Q: Which surface of the target does this binder cover? The target is the gamma subunit of sarcosine oxidase from Rhodobacterales, and the design is a 69-residue minibinder.

Target sequence: MHDLAPLTALGATTPRCDTIGTITIAENPDVALASVAARRGQSAPCAAALAAWLDAPAPGIAEHSGTHMAAFWLGPDMWMLEAPFATREGMAQDLAQRLKGMASVTEQTDAWARFDLSGDGLADMLARLTNLDLATLPQRFARRTVMEHVGCYLLRRDAGYSIYGPRSSAGSLHHALRLAAGAL

Starting binder: SKEVKKAIKKIRKVMKAYPDDEKLQKFLRYLIKELRTTDNPEEQKNLIDMFEEYMALMIAEGRYEDPNQ

Co-folded model of the target and the binder:
């Protein structure tokens, strides 16, 4: 018997899912992550290769793109790639091969915690946590923001929001999300 | 705010130093726009940190020389 089973960012063997009123806060550990930084002089080829990888344009400033294979903008010539962990655990190695000579690729899967938010009242919940004016932002925005002193990325999805925070801050971020949902 | 004005001045100095870097220009204009539209000090700090982190990375990669020289 091994007790080396993988732990979620919140320290459990199964992902946490909380329903508070109409809102569901779901820990999502099933995402493979890799960051991509285009090398000097390689911005256009890198963006084109990412567009082929995503079957969608590489994300613009503060946006995300793609679906199954997805990405969000981190800065000029820098993206975070997202994919299902179950089928793409080796994504960083695959991207490094695909982008050879065009970009630096860094494995990120264990550096971040992801929470997916769904249900009614999400704009009101998030207004308690971030100063971003969600009504003025593009439908597929991806913004770096601060929630209760935790630096994170907030993404608007078709059916809710995703939040990425540092894995080391997952407990604090999760607590803040629960409090904001509960205060509705 | 004094910190926002100081940050915008630093950002504009970088814009002047690299006028032909169109992606850098677009990013720095985005930062200036956002710094001017938010009143929240934590969001202002987040934007300033994003600028400083990006510039530190570019300097470390040899794409930009430290403007403090």
């Amino acid at each position: 018997m091994h007790d080396l089973a993988p732990l979620t960012a919140l320290g459990a063997t199964t992902p946490r899912c909380d329903t508070i009123g109409t809102i569901t806060i779901a820990e999502n550990p099933d995402v493979a992550l890799a960051s991509v930084a285009a090398r000097r002089g390689q911005s256009a080829p890198c963006a084109a290769a990412l567009a082929a990888w995503l079957d969608a344009p590489a994300p613009g400033i503060a946006e995300h793109s793609g679906t199954h294979m997805a990405a969000f903008w981190l800065g000029p010539d820098m993206w975070m790639l997202e994919a299902p962990f179950a089928t793409r655990e080796g994504m960083a190695q695959d991207l490094a091969q695909r982008l050879k000579g065009m970009a630096s690729v860094t494995e990120q899967t264990d550096a971040w915690a992801r929470f997916d938010l769904s249900g009614d009242g999400l704009a009101d919940m998030l207004a308690r946590l971030t100063n971003l004016d969600l009504a003025t932002l593009p439908q597929r925005f991806a913004r770096r923001t601060v929630m209760e002193h935790v630096g994170c990325y907030l993404l608007r999805r078709d059916a809710g929001y995703s939040i990425y925070g540092p894995r080391s801050s997952a407990g604090s971020l999760h607590h803040a999300l629960r409090l904001a949902a509960g205060a509705l | 705010s004094k910190e926002v004005k100081k940050a915008i001045k630093k950002i504009r100095k970088v814009m002047k130093a690299y006028p032909d870097d169109e992606k850098l220009q677009k990013f720095l204009r985005y930062l200036i726009k956002e710094l001017r539209t938010t009143d929240n000090p934590e969001e202002q700090k987040n934007l300033i940190d994003m600028f400083e982190e990006y510039m530190a990375l570019m300097i470390a990669e040899g794409r930009y020389e430290d403007p403090n020289q």

A: Its second and third helices and nearby loops lie across target strands and loops, including R40, I61, W73 to M78, N131 and R143 to H149. All structures and outcomes here are computed, so experiments might show something different.

Q: Each round starts from the best design so far, the parent sequence. What does E43D do?

A: Binder E43, in the third helix, rests against target T145 and hydrogen-bonds to it. The substitution is predicted to weaken binding. Aspartate still touches T145 and bonds to the target's V146 backbone, but loses the T145 hydrogen bond, perhaps because it is shorter.

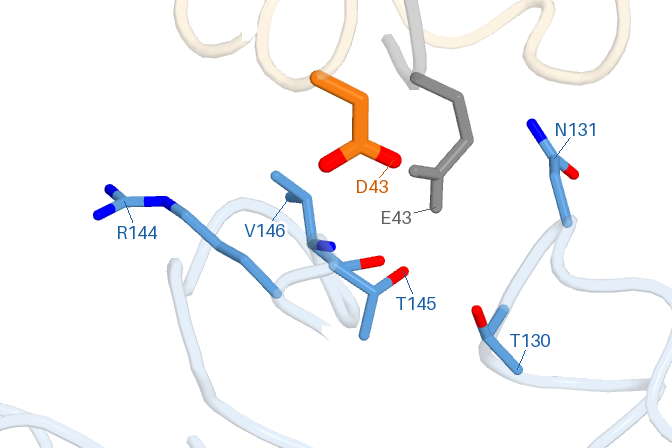
E43D near target T145 and V146, with the old side chain gray, the new one orange and target residues blue. In every panel, a dashed line is a polar contact in that particular model; only those that persist from model to model count as bonds in the text.

Q: And the same shortening next door, E42D?

A: Binder E42 hydrogen-bonds to target H149. The variant ranks about the same, so the parent sequence stays. Aspartate trades that bond for contact with target V146, suggesting the bond is dispensable.

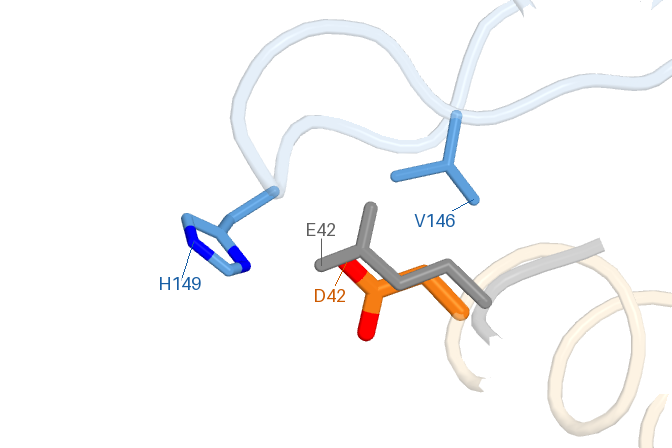
E42D with target V146 and H149.

Q: What about L57R, farther along that helix?

A: Binder L57 only grazes target M78. Arginine is predicted to strengthen binding and is carried forward. It hydrogen-bonds to the backbone of target A38, so the gain probably comes from a long donor reaching a partner that leucine cannot use. Binder E43 also gains a bond to the target's V146 backbone.

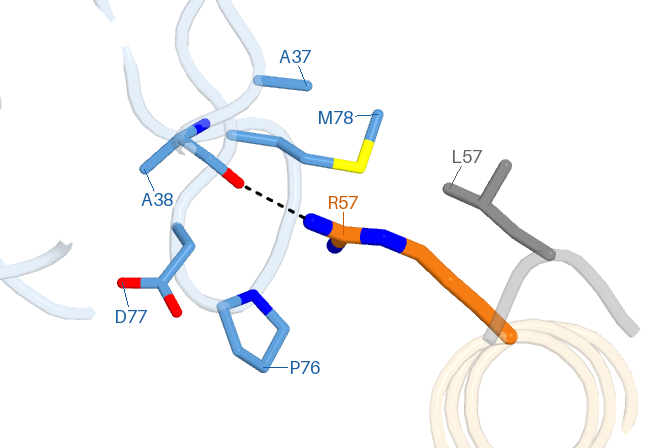
L57R with target A38, D77 and M78.

Q: How does K23Y fare in the second helix?

A: Binder K23 forms a salt bridge with target D77. The substitution is computed to be neutral and is not kept. Tyrosine lies against target I61 and P76 and hydrogen-bonds to W73, while binder R57 takes up a bridge to D77. Binder N46 and M50 lose contacts with target R144, so gains and losses may cancel.

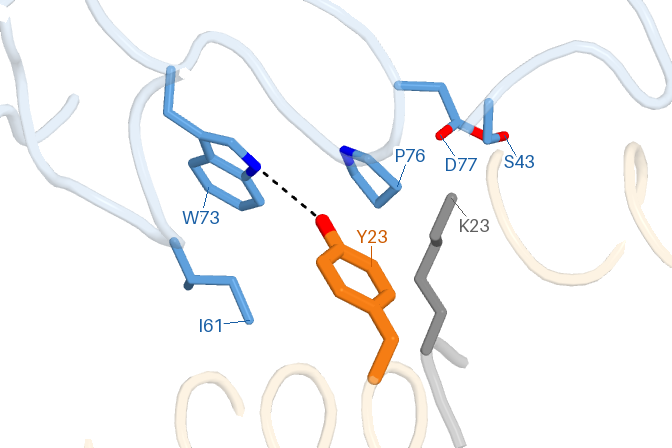
K23Y with target I61, W73, P76 and D77.

Q: What happens with E42H and R57E together?

A: Binder E42 contacts target V146 and H149, and binder R57 bonds to the target's A38 backbone. The modelled interaction gets much weaker. Histidine finds no lasting contact, and glutamate merely brushes target M78. Glutamate cannot replace arginine as a hydrogen-bond donor, which may matter, but neither substitution can be blamed alone.

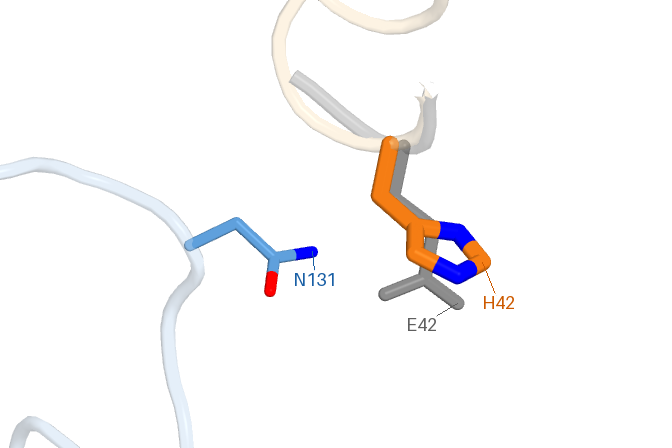
E42H near target N131, with the old binder overlaid on the new pose.

Q: And G62I, in the loop after the third helix?

A: Binder G62 has only glancing contact with target R40. Isoleucine is predicted to be harmless but no improvement, so glycine stays. The new side chain leans on R40, a gain possibly offset by binder Y30 losing its packing against target R143.

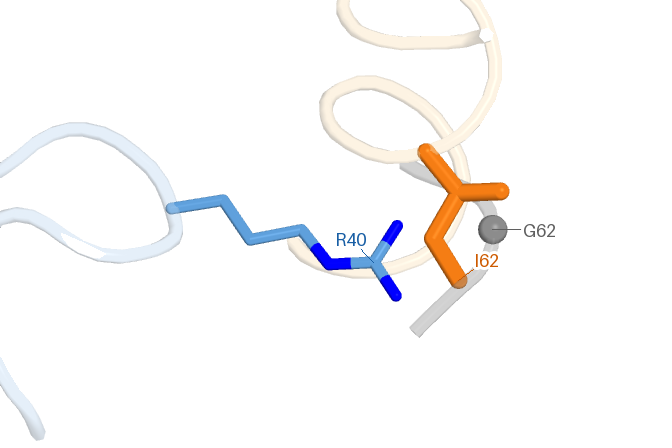
G62I beside target R40.

Q: What does R63K do in that loop?

A: Binder R63 lies against target R40 and forms a salt bridge with D77. The ranking hardly moves, and the parent sequence stands. Lysine loses the bridge and scarcely reaches R40, which suggests those arginine contacts add little.

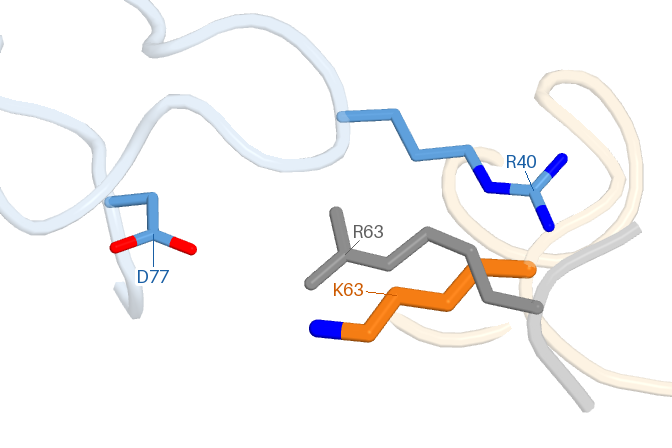
R63K with target R40 and D77.

Q: How about pairing E43S with G62W?

A: Binder E43 bonds to target T145 and the V146 backbone, while binder G62 skims target R40. The pair ranks worse. Serine exchanges both bonds for one to target N131, and tryptophan still only skims R40. The lost bonds are a plausible cause, though this round does not separate the substitutions.

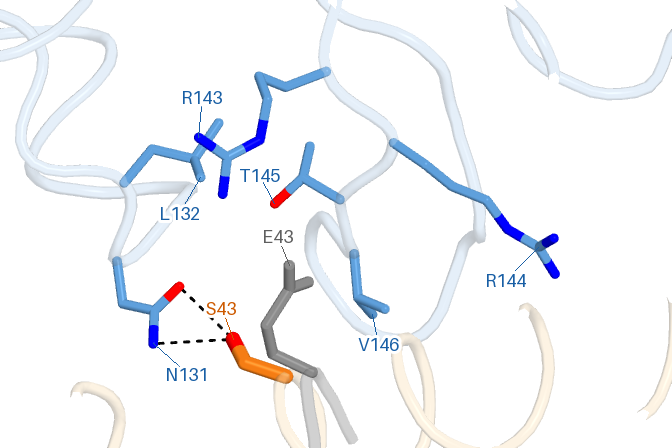
E43S with target N131, T145 and V146.

Q: And E43M by itself?

A: It replaces the same glutamate, bonded to target T145 and V146. The substitution is computed to be unfavorable. Methionine touches target R144 and T145 but makes neither bond, and binder Y30 and N46 lose hydrogen bonding too. Length without the polar tip seems insufficient.

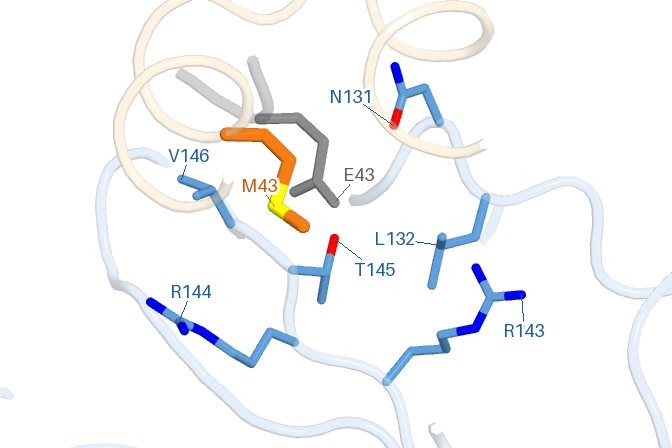
E43M with target R144, T145 and V146.

Q: What about T38H, between the second and third helices?

A: Binder T38 hydrogen-bonds to target N131. Predicted binding is about unchanged, so threonine stays. Histidine settles against target L132 instead, apparently an even trade.

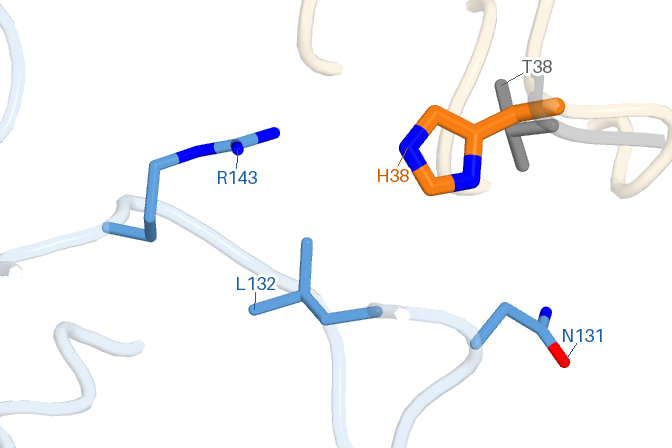
T38H with target N131 and L132.

Q: What comes of R63W?

A: Binder R63 still touches target R40 and pairs with D77. Tryptophan is predicted to strengthen binding greatly and joins the parent sequence. It spreads over target A38, R39, R40 and D77 and hydrogen-bonds to the A38 backbone, while binder Y54 gains contacts with target G75 and P76. A broad ring probably suits this patch better than a flexible, positive arginine or lysine.

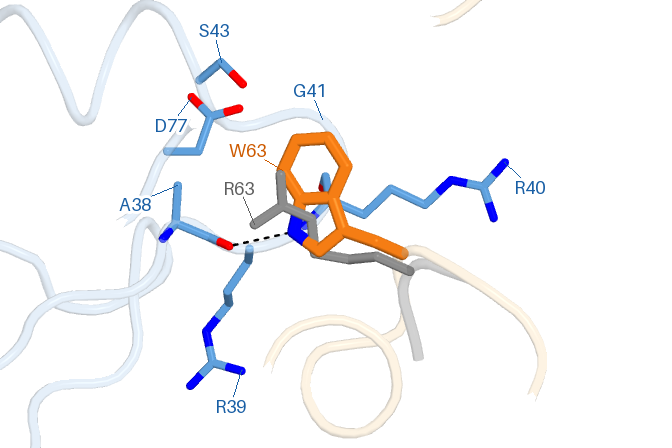
R63W with target A38, R39, R40 and D77, the old binder overlaid on the new pose.

Q: And K23R, which keeps the charge?

A: Binder K23 has its salt bridge to target D77. The variant ranks far worse. Arginine keeps the bridge, and packing elsewhere is both gained and lost. The contacts do not explain so large a drop, especially as tyrosine is tolerated in an earlier parent sequence.

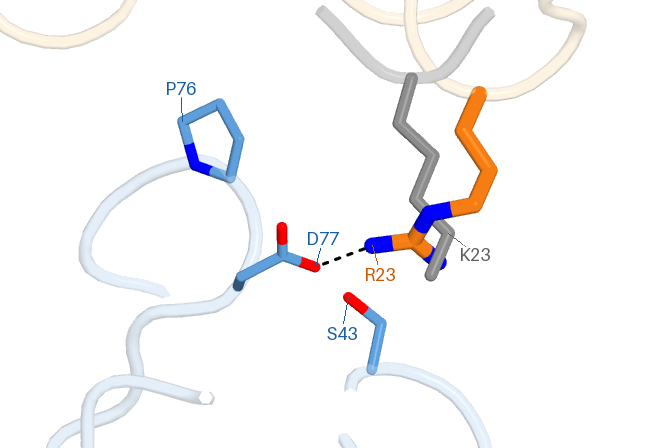
K23R with target P76 and D77.

Q: What does E43P do?

A: Binder E43 now sits against target N131, T145 and V146, with both hydrogen bonds intact. Proline is predicted to be very harmful. Only a faint contact with N131 remains, and binder Y54 loses contacts with target G75, P76 and M78. Besides removing the bonds, proline may distort the helix.

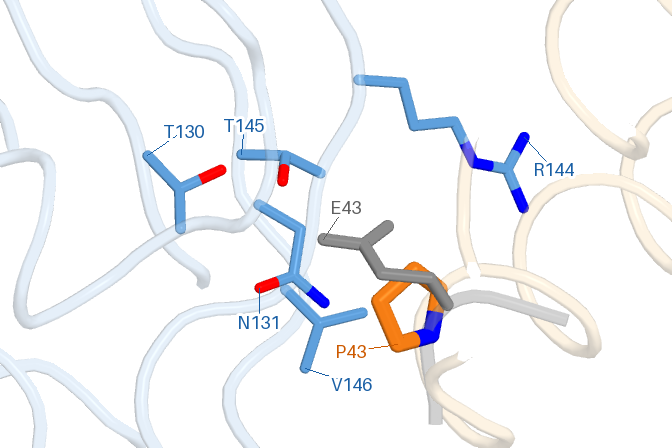
E43P with target N131, T145 and V146.

Q: How does E61R fare at the end of the third helix?

A: Binder E61 touches target A37, forms a salt bridge with R39 and hydrogen-bonds to S104. The modelled interaction gets far weaker. Arginine hardly reaches A37, and binder E42 loses its hold on target V146 and H149. Repulsion from target R39 is a likely contributor.

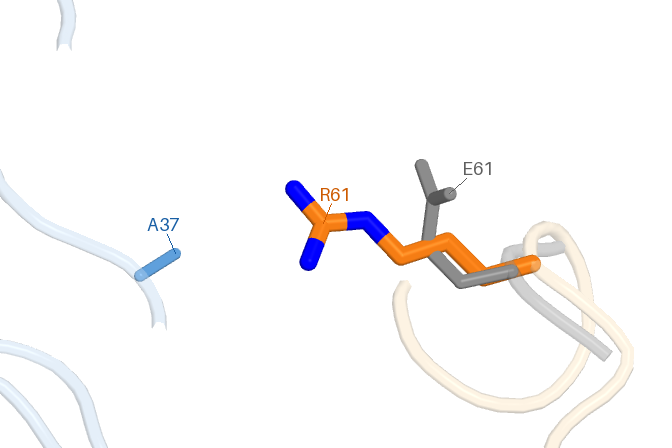
E61R near target A37, with the old binder overlaid on the new pose.

Q: What about M50F together with E61F?

A: Binder M50 rests on target W73 and R144, and binder E61 meets target A37, R39 and S104. The pair is computed to be favorable, and both are kept. F50 adds target L74 to the old contacts, while F61 lies against A37 and S104 without the polar bonds. Aromatic packing may outweigh that loss, but the credit cannot be divided.

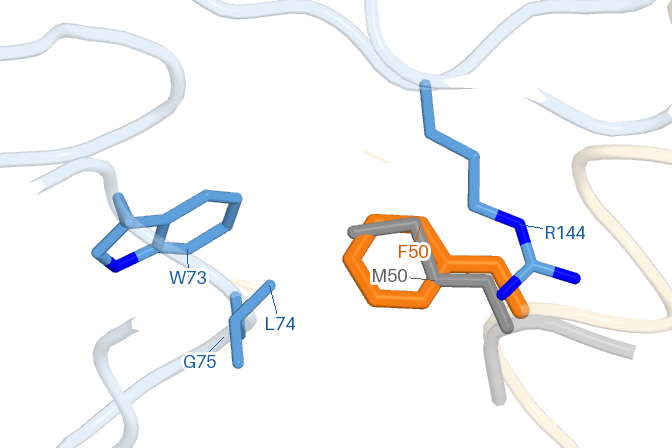
M50F with target W73, L74 and R144.

Q: And N46S with F50L?

A: Binder N46 hydrogen-bonds to the side chain and backbone of target R144 and touches T145 and V146. Binder F50 covers target W73, L74 and R144. This pair ranks much worse. Both smaller residues keep only marginal contacts, so they probably fall short of the surface, though their separate effects are unknown.

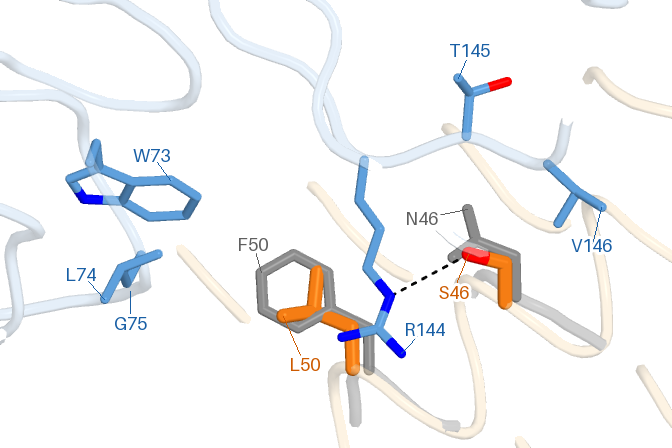
N46S and F50L with target W73, L74, R144, T145 and V146.

Q: What happens with M58L?

A: Binder M58, in the third helix, nestles against target M78. Leucine is predicted to weaken binding sharply. It makes no stable target contact, and binder Y54 loses contacts with target G75 and P76. The shorter, branched side chain may lack the necessary reach.

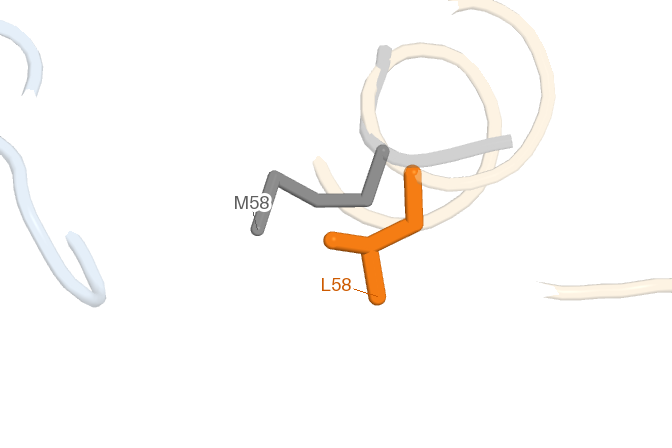
M58L, with the old binder overlaid on the new pose.

Q: Which design comes out best overall?

A: The one carrying M50F, L57R, E61F and R63W. It ranks far better than the start, and its interface is predicted with confidence.

Final binder: SKEVKKAIKKIRKVMKAYPDDEKLQKFLRYLIKELRTTDNPEEQKNLIDFFEEYMARMIAFGWYEDPNQ

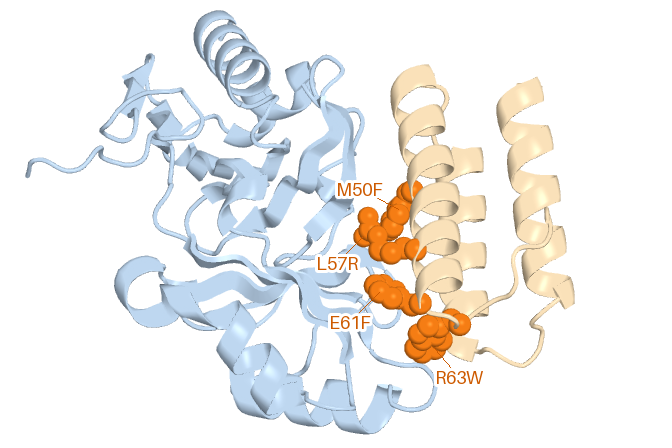
The final complex, with the target pale blue, the binder pale orange and the side chains changed from the start as orange spheres.

Q: So what does this target want from a binder?

A: The predictions favor hydrogen bonding along the target's R144 to V146 strand, supplied by binder E43 and probably N46. Glutamate seems to combine the reach and polarity needed at position 43. They also favor broad packing: binder W63 over target A38 to R40, binder M58 against target M78 and, judged as a pair, binder F50 by target W73 and L74 with binder F61 by target A37. Arginine is preferred to leucine at binder position 57, although in the final model it rests on target M78 and its bond to A38 is gone. Binder aromatics F27, Y30 and Y54 also line the interface, and binder E34 and E53 pair with target R143 and R144, but no round tests them.

The predictions disfavor shorter, nonpolar or proline replacements at binder position 43, arginine at 23 or 61, leucine at 58, shrinking 46 and 50 together, and combining E42H with R57E.